# Designing a minibinder against a possible transcriptional regulator

The target is a possible transcriptional regulator from the Terrabacteria group, or perhaps one domain of it: MTGLSNYFRTRAALVTGTVDAIVEREMSEVGVLAPTSAEDLVDALCGLIDYTNVANRTVTAARLVLFLEASHDPALREALARGRAAMEASAVSAFHRLGARDPQTAATAVMACAEGLILHRIARHDTADPRPTFELVVRAAVS

The starting design is a 65-residue minibinder with three helices: SLEDLKLIIGASVLKVMLQPPGMSREEAEEIFRELVYETGEDMGVEITDEDMDDALDVFREIMFN

Structure prediction before any mutation:
């Protein structure tokens, strides 16, 4: 029996283990956002969308399942919140660096935007270019 | 890596759970196998025969016990 069986003995363990793996991989792939301009940040956000759609279709679909299950499961909701908090802190830091007046609100807006774009690609097969949308949000936040 | 394999297996199990009820065990295992290979390919991770055997063991334990 491999180490995999020790991690996934129950459905609950599989759910939480999958969340932890998604978070770890997303943090590793995003890296540290250190944009020097609004254009740099928009480029990074577009790259994140490409990453989630090209390299991780099944993983992205699994995120949607887990998101819906979190409505019924406080422990799962907390696990997902930990991953989101890490991503949000990175976005807040980026907007701080760019001189945004309200970095927290800017981070909230851009993350909601990214989540919506990902949802549209999964649920509607919408492959529209994300750049105009991110440009709108990012430029508004740093103006 | 082991973390990559965990993600591939976990995501694949969850996606099978989205399928309509009424699939036979053999159908579910075949769909799971396809998802594991597809997800590995998407992530640039080679799935060996040993990896697949391990994944199927996990899948069977979760889905049929």

The site on the target is mostly helical. It offers nonpolar and aromatic side chains, including Leu4, Tyr7, Phe8, Leu14, Val59, Ala62 and Leu66, alongside the charged Arg11, Arg25 and Glu69. The binder meets it mainly through helix 1. All structures and outcomes here are computed, not measured.

1. Would you expect D42E to help this binder engage the target? No, predicted engagement seems unaffected. In binder helix 2, Asp42 rests against target Ala55, whereas the longer glutamate hydrogen-bonds to target Thr58. The new bonds may only repay the cost of displacing water. The starting design remains the running best.

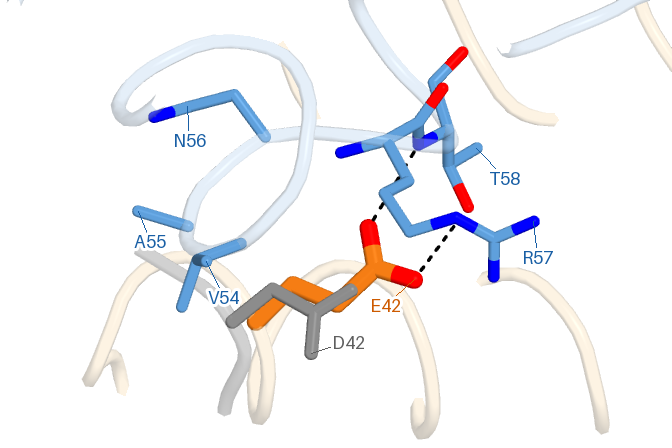
D42E near target Ala55 and Thr58, with the old side chain gray, the new one orange and target residues blue. In every panel, a dashed line is a polar contact in that particular model; the description keeps to bonds found in a majority of the models.

2. Can the A11I mutant be expected to out-bind the running best? Yes, by a wide predicted margin. In binder helix 1, Ala11 touches target Thr58 and Val59, while isoleucine meets Val59 and Ala62. Its larger nonpolar side chain probably fills space that alanine leaves empty. A11I is carried forward.

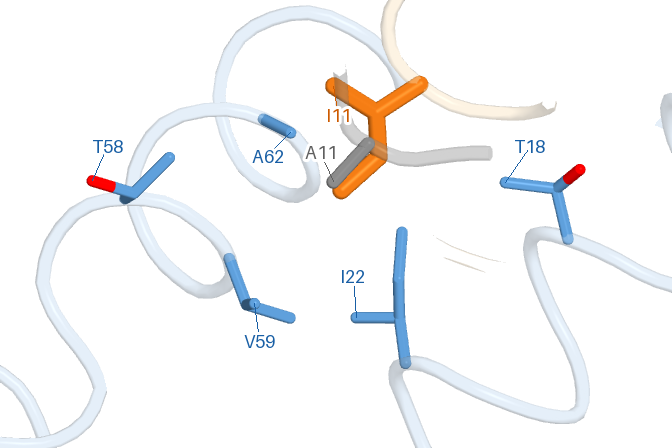
A11I beside target Thr58, Val59 and Ala62.

3. What is the expected affinity change for the M17E mutant? An increase. Met17 in binder helix 1 lies against target Arg11, and glutamate keeps that contact while adding a salt bridge. The attraction apparently outweighs repulsion from nearby target Asp73. M17E joins the running best.

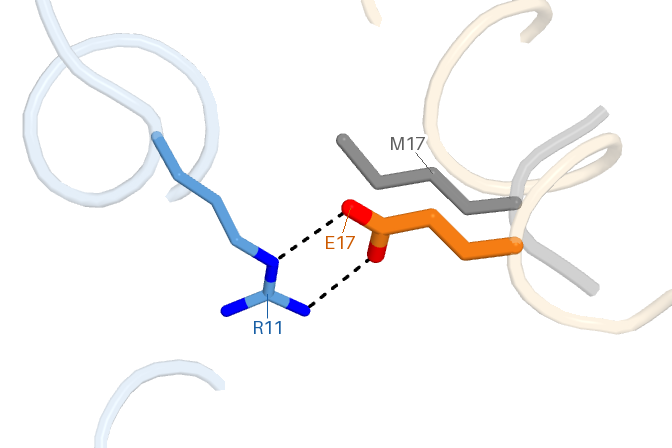
M17E beside target Arg11.

4. Is the mutant with L14F and D54S predicted to bind more tightly or more loosely than the running best? More loosely. In binder helix 1, phenylalanine keeps leucine's contacts with target Leu14, Thr18 and Leu66 and adds Val15. In helix 3, serine loses aspartate's hydrogen bond to the backbone of target Met1. Either crowding by the ring or the missing bond could be responsible, and neither substitution is kept.

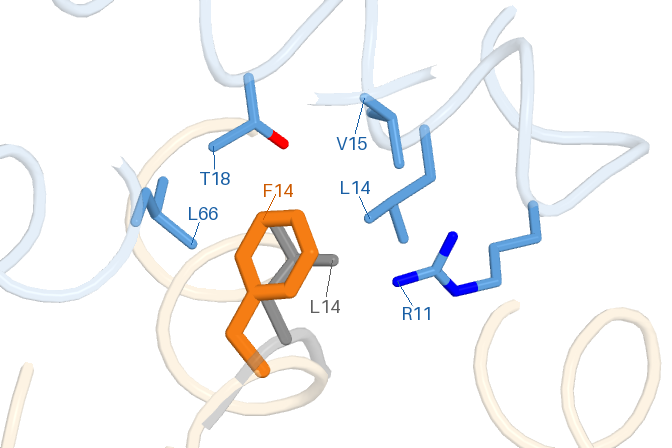
L14F among target Leu14, Val15, Thr18 and Leu66.

5. Would you expect L14I with D42N to help the binder engage the target? No, the pair is predicted to hinder engagement. Both new side chains keep their predecessors' partners, but binder Ile11 loses touch with target Val59. Isoleucine branches closer to the backbone than leucine and may disturb neighboring packing, though its effect is not isolated. Both are dropped.

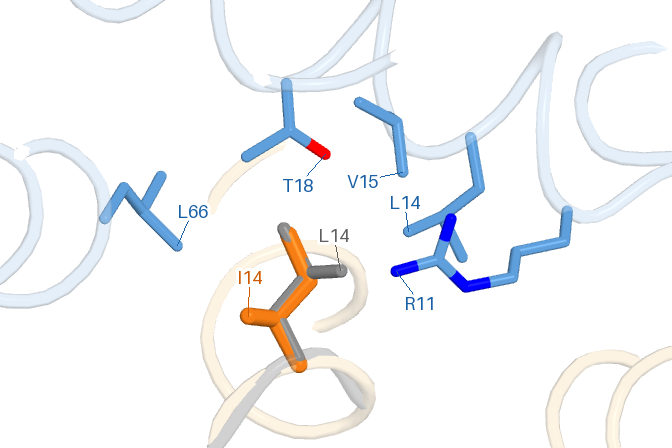
L14I among target Leu14, Thr18 and Leu66.

6. Can the mutant with D4N and L7I be expected to out-bind the running best? No, the prediction is a tie. In binder helix 1, Asn4 replaces a salt bridge to target Arg25 with a hydrogen bond, while Ile7 adds target Ala21 to leucine's contacts. The effects may be small or may cancel, and the running best stands.

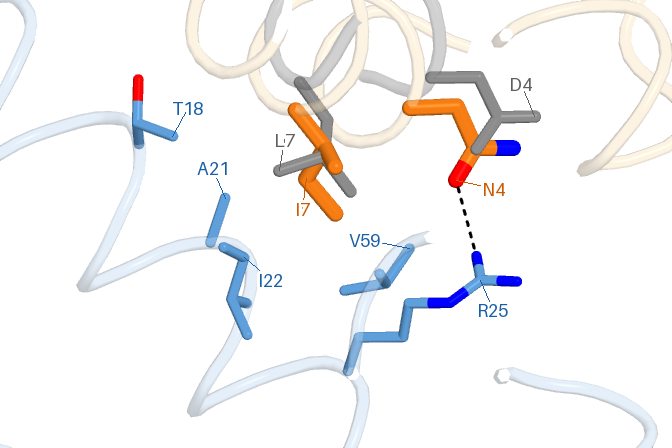
D4N and L7I near target Ala21, Ile22, Arg25 and Val59.

7. What is the expected affinity change for the D54N mutant? None to speak of. Binder Asn54 still touches target Leu4 but gives up the hydrogen bond to target Met1. That bond therefore looks dispensable, which points toward L14F as the likelier problem in the fourth mutant. The binder keeps Asp54.

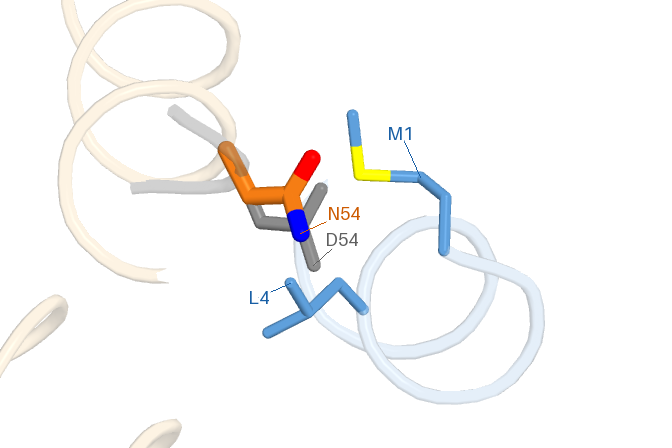
D54N beside target Met1 and Leu4.

8. Is the V58Y mutant predicted to bind more tightly or more loosely than the running best? More loosely. Val58 in binder helix 3 nestles against target Leu4 and Phe8. Tyrosine reaches target Tyr7 and Leu14 and hydrogen-bonds to the Phe8 backbone, yet binder Leu7 loses target Ile22 and Val59. The bulky ring may gain local contacts at the expense of the overall fit, so valine stays.

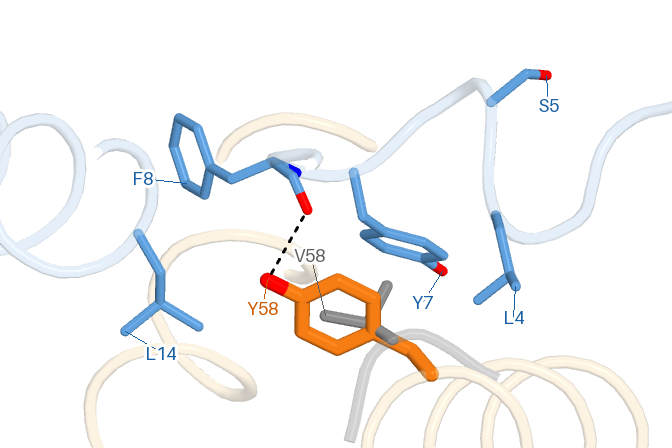
V58Y among target Leu4, Tyr7, Phe8 and Leu14.

9. Would you expect I11V to help the binder engage the target? No, it is predicted to hinder engagement. One carbon smaller than isoleucine, valine still touches target Val59 but misses Ala62, as alanine does. This supports the idea that binder position 11 needs enough nonpolar reach to fill that space. Isoleucine is retained.

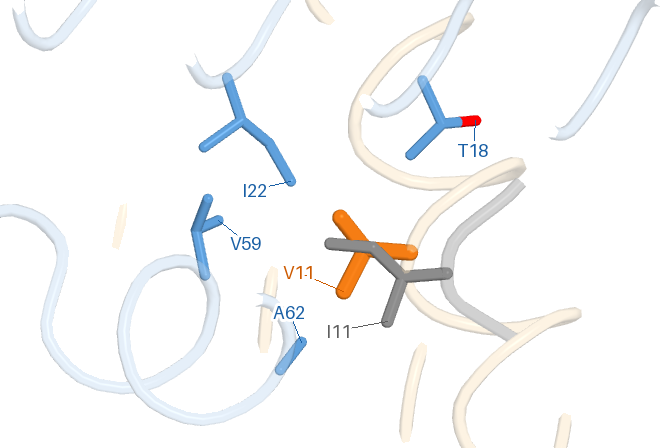
I11V beside target Val59 and Ala62.

10. Can the mutant with L18I and E61H be expected to out-bind the running best? Yes, it is predicted to. In binder helix 1, Ile18 lies against target Glu69, just as leucine does. In helix 3, Glu61 only grazes target Arg9, whereas histidine settles against it and hydrogen-bonds to its backbone. That is a plausible source of the gain, but neither substitution is tested alone. Both are carried forward.

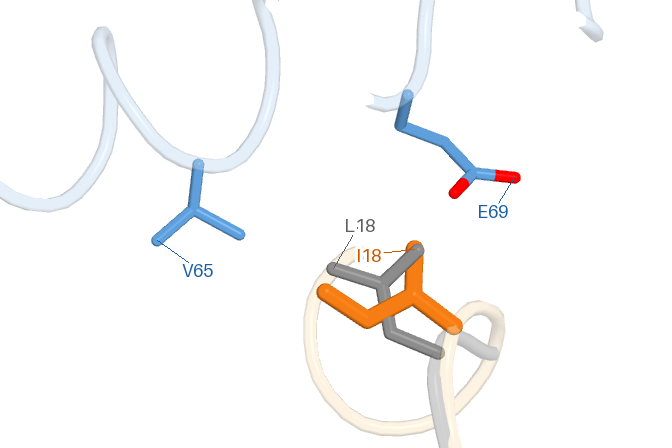
L18I near target Val65 and Glu69.

11. What is the expected affinity change for the mutant with I18K and I62L? A large decrease. Binder Lys18 forms a salt bridge with target Glu69. In binder helix 3, Leu62 keeps isoleucine's contact with target Thr10 but trades Arg11 for Phe8 and Leu14. These contacts do not readily explain so large a loss, and they show that a new salt bridge guarantees nothing. Neither substitution is kept.

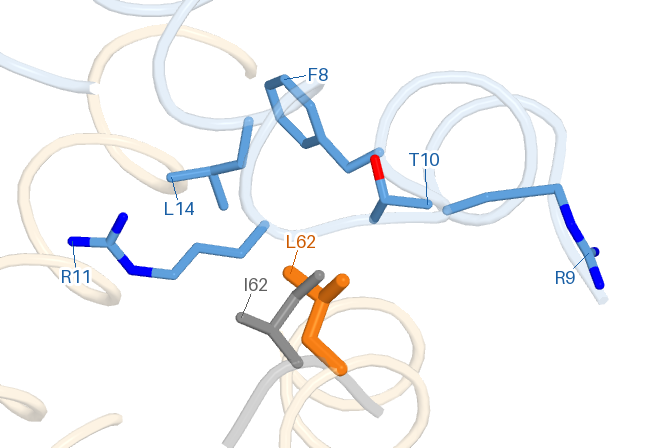
I62L among target Phe8, Thr10, Arg11 and Leu14.

12. Is the D57S mutant predicted to bind more tightly or more loosely than the running best? Neither; it is expected to bind about as well. At this position in binder helix 3, both aspartate and serine merely brush target Ser5, so little seems to be at stake. The running best is unchanged.

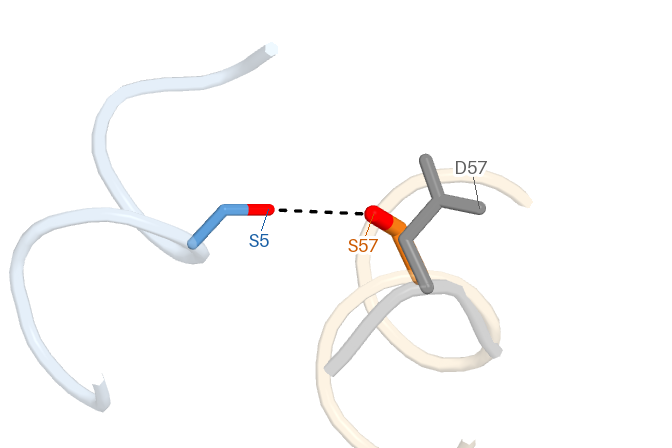
D57S near target Ser5.

13. Would you expect G10W to help the binder engage the target? No, it is predicted to hinder engagement severely. Gly10 in binder helix 1 sits just within reach of target Leu14 and Thr18. With tryptophan there, the binder cannot be placed reliably, so its contacts are unknown. There is probably no room for the large ring, and glycine stays.

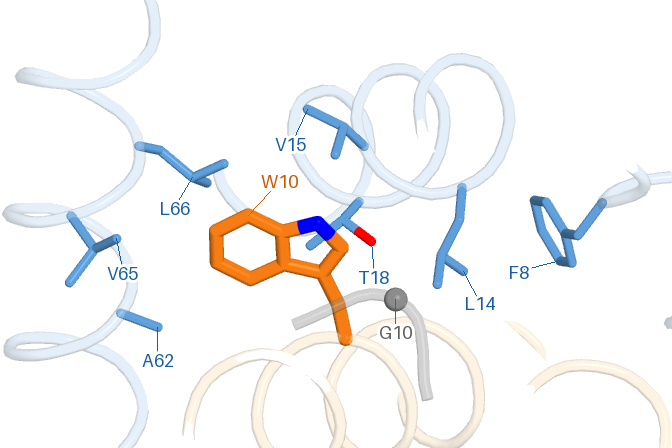
G10W with target Phe8, Leu14, Thr18 and Leu66.

14. Can the mutant with I11R and L14Q be expected to out-bind the running best? No, its predicted binding falls far short. Binder Ile11 normally meets target Ala62, and binder Leu14 meets target Leu14, Thr18 and Leu66. The mutant has no trustworthy bound arrangement, plausibly because burying charged and polar groups in this largely nonpolar patch is costly. Both substitutions are discarded.

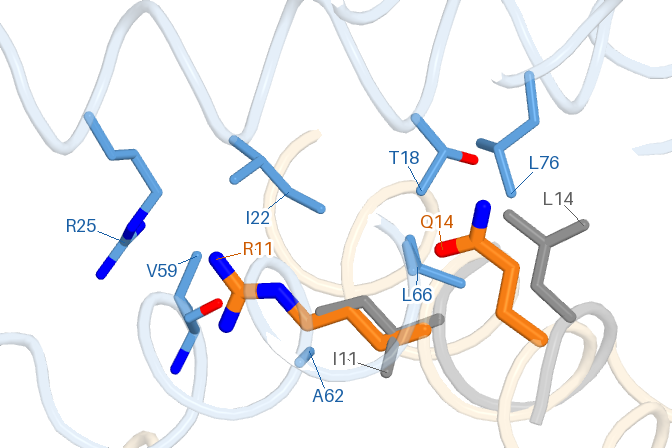
I11R and L14Q, laid onto the earlier design's pose, near target Thr18, Val59, Ala62 and Leu66.

15. What is the expected affinity change for the mutant with K6L and D42P? An increase. In binder helix 1, Leu6 keeps lysine's contacts with target Tyr7 and Phe8, though not Leu4, and may suit those rings better by carrying no charge. In helix 2, Pro42 has less contact with target Thr58 than aspartate does. The credit cannot be divided, and both enter the running best.

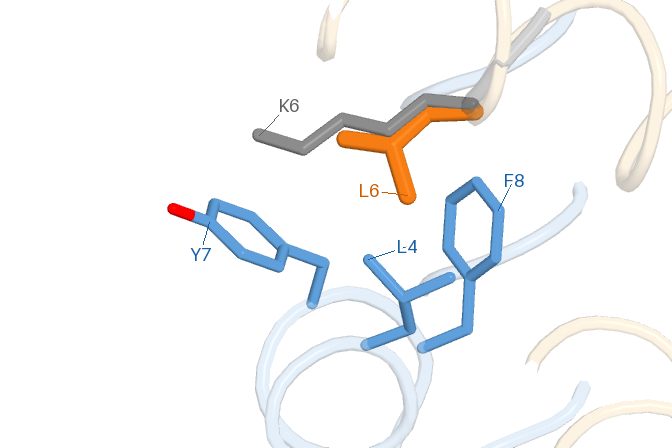
K6L beside target Leu4, Tyr7 and Phe8.

16. Is the mutant with G10I and I18V predicted to bind more tightly or more loosely than the running best? Far more loosely. Binder Ile10 presses against target Leu14, Val15, Thr18 and Leu66, while binder Val18 has no stable partner. The binder shifts, and its Leu2 and Leu6 leave target Tyr7. As with G10W, bulk at position 10 probably prevents close seating, although I18V may contribute. Neither is kept.

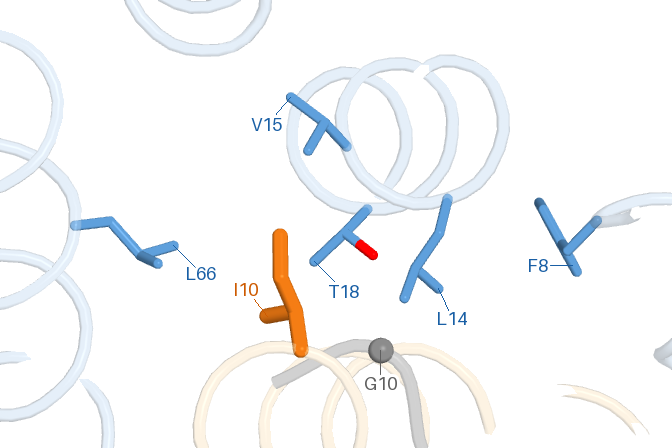
G10I among target Leu14, Val15, Thr18 and Leu66.

17. Would you expect L7W with V13S to help the binder engage the target? No, predicted engagement is far poorer. In binder helix 1, Leu7 lies against target Arg25 and Val59, and Val13 against target Leu14. The mutant yields no dependable placement. Tryptophan may be too large, serine may give up useful nonpolar packing, or both. The pair is set aside.

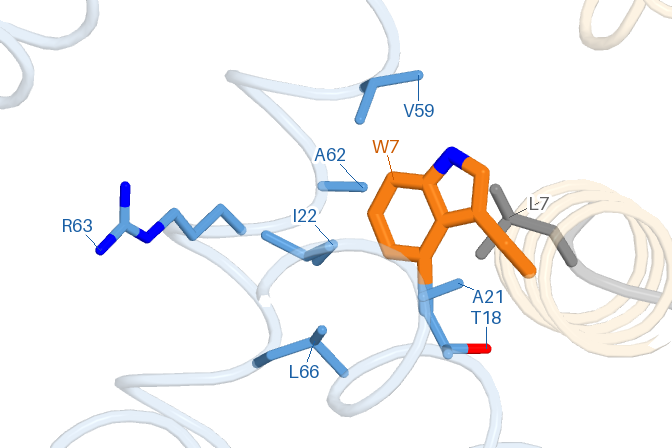
L7W with target Ala21, Ile22, Val59 and Ala62.

The best design overall is the fifteenth mutant, which carries K6L, A11I, M17E, L18I, D42P and E61H. It has a confidently modelled interface and is predicted to bind far better than the starting design.

Its sequence is: SLEDLLLIIGISVLKVEIQPPGMSREEAEEIFRELVYETGEPMGVEITDEDMDDALDVFRHIMFN

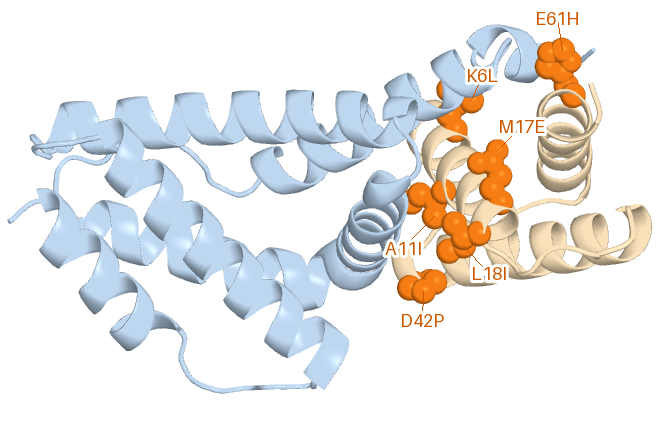
The final complex, with the target pale blue, the binder pale orange and side chains that differ from the start as orange spheres.

The predictions favor a binder whose helix 1 presents a closely fitted nonpolar face. The clearest preferences are isoleucine at position 11, reaching target Ala62, and glutamate at 17, pairing with target Arg11. Binder position 10 fares best as glycine, and position 58 in helix 3 as a compact valine against target Leu4 and Phe8. Evidence from paired substitutions is less direct, but it favors aliphatic side chains at binder positions 6, 7, 13 and 18, leucine at 14, isoleucine at 62, and histidine at 61 beside target Arg9.

The predictions argue against added bulk at binder position 10 and a large ring at 58, and probably against rings at 7 and 14 or polar groups within the nonpolar face. Modest polar swaps at binder positions 42, 54 and 57 make little difference. An extra contact appears worthwhile only when the rest of the binder stays well seated.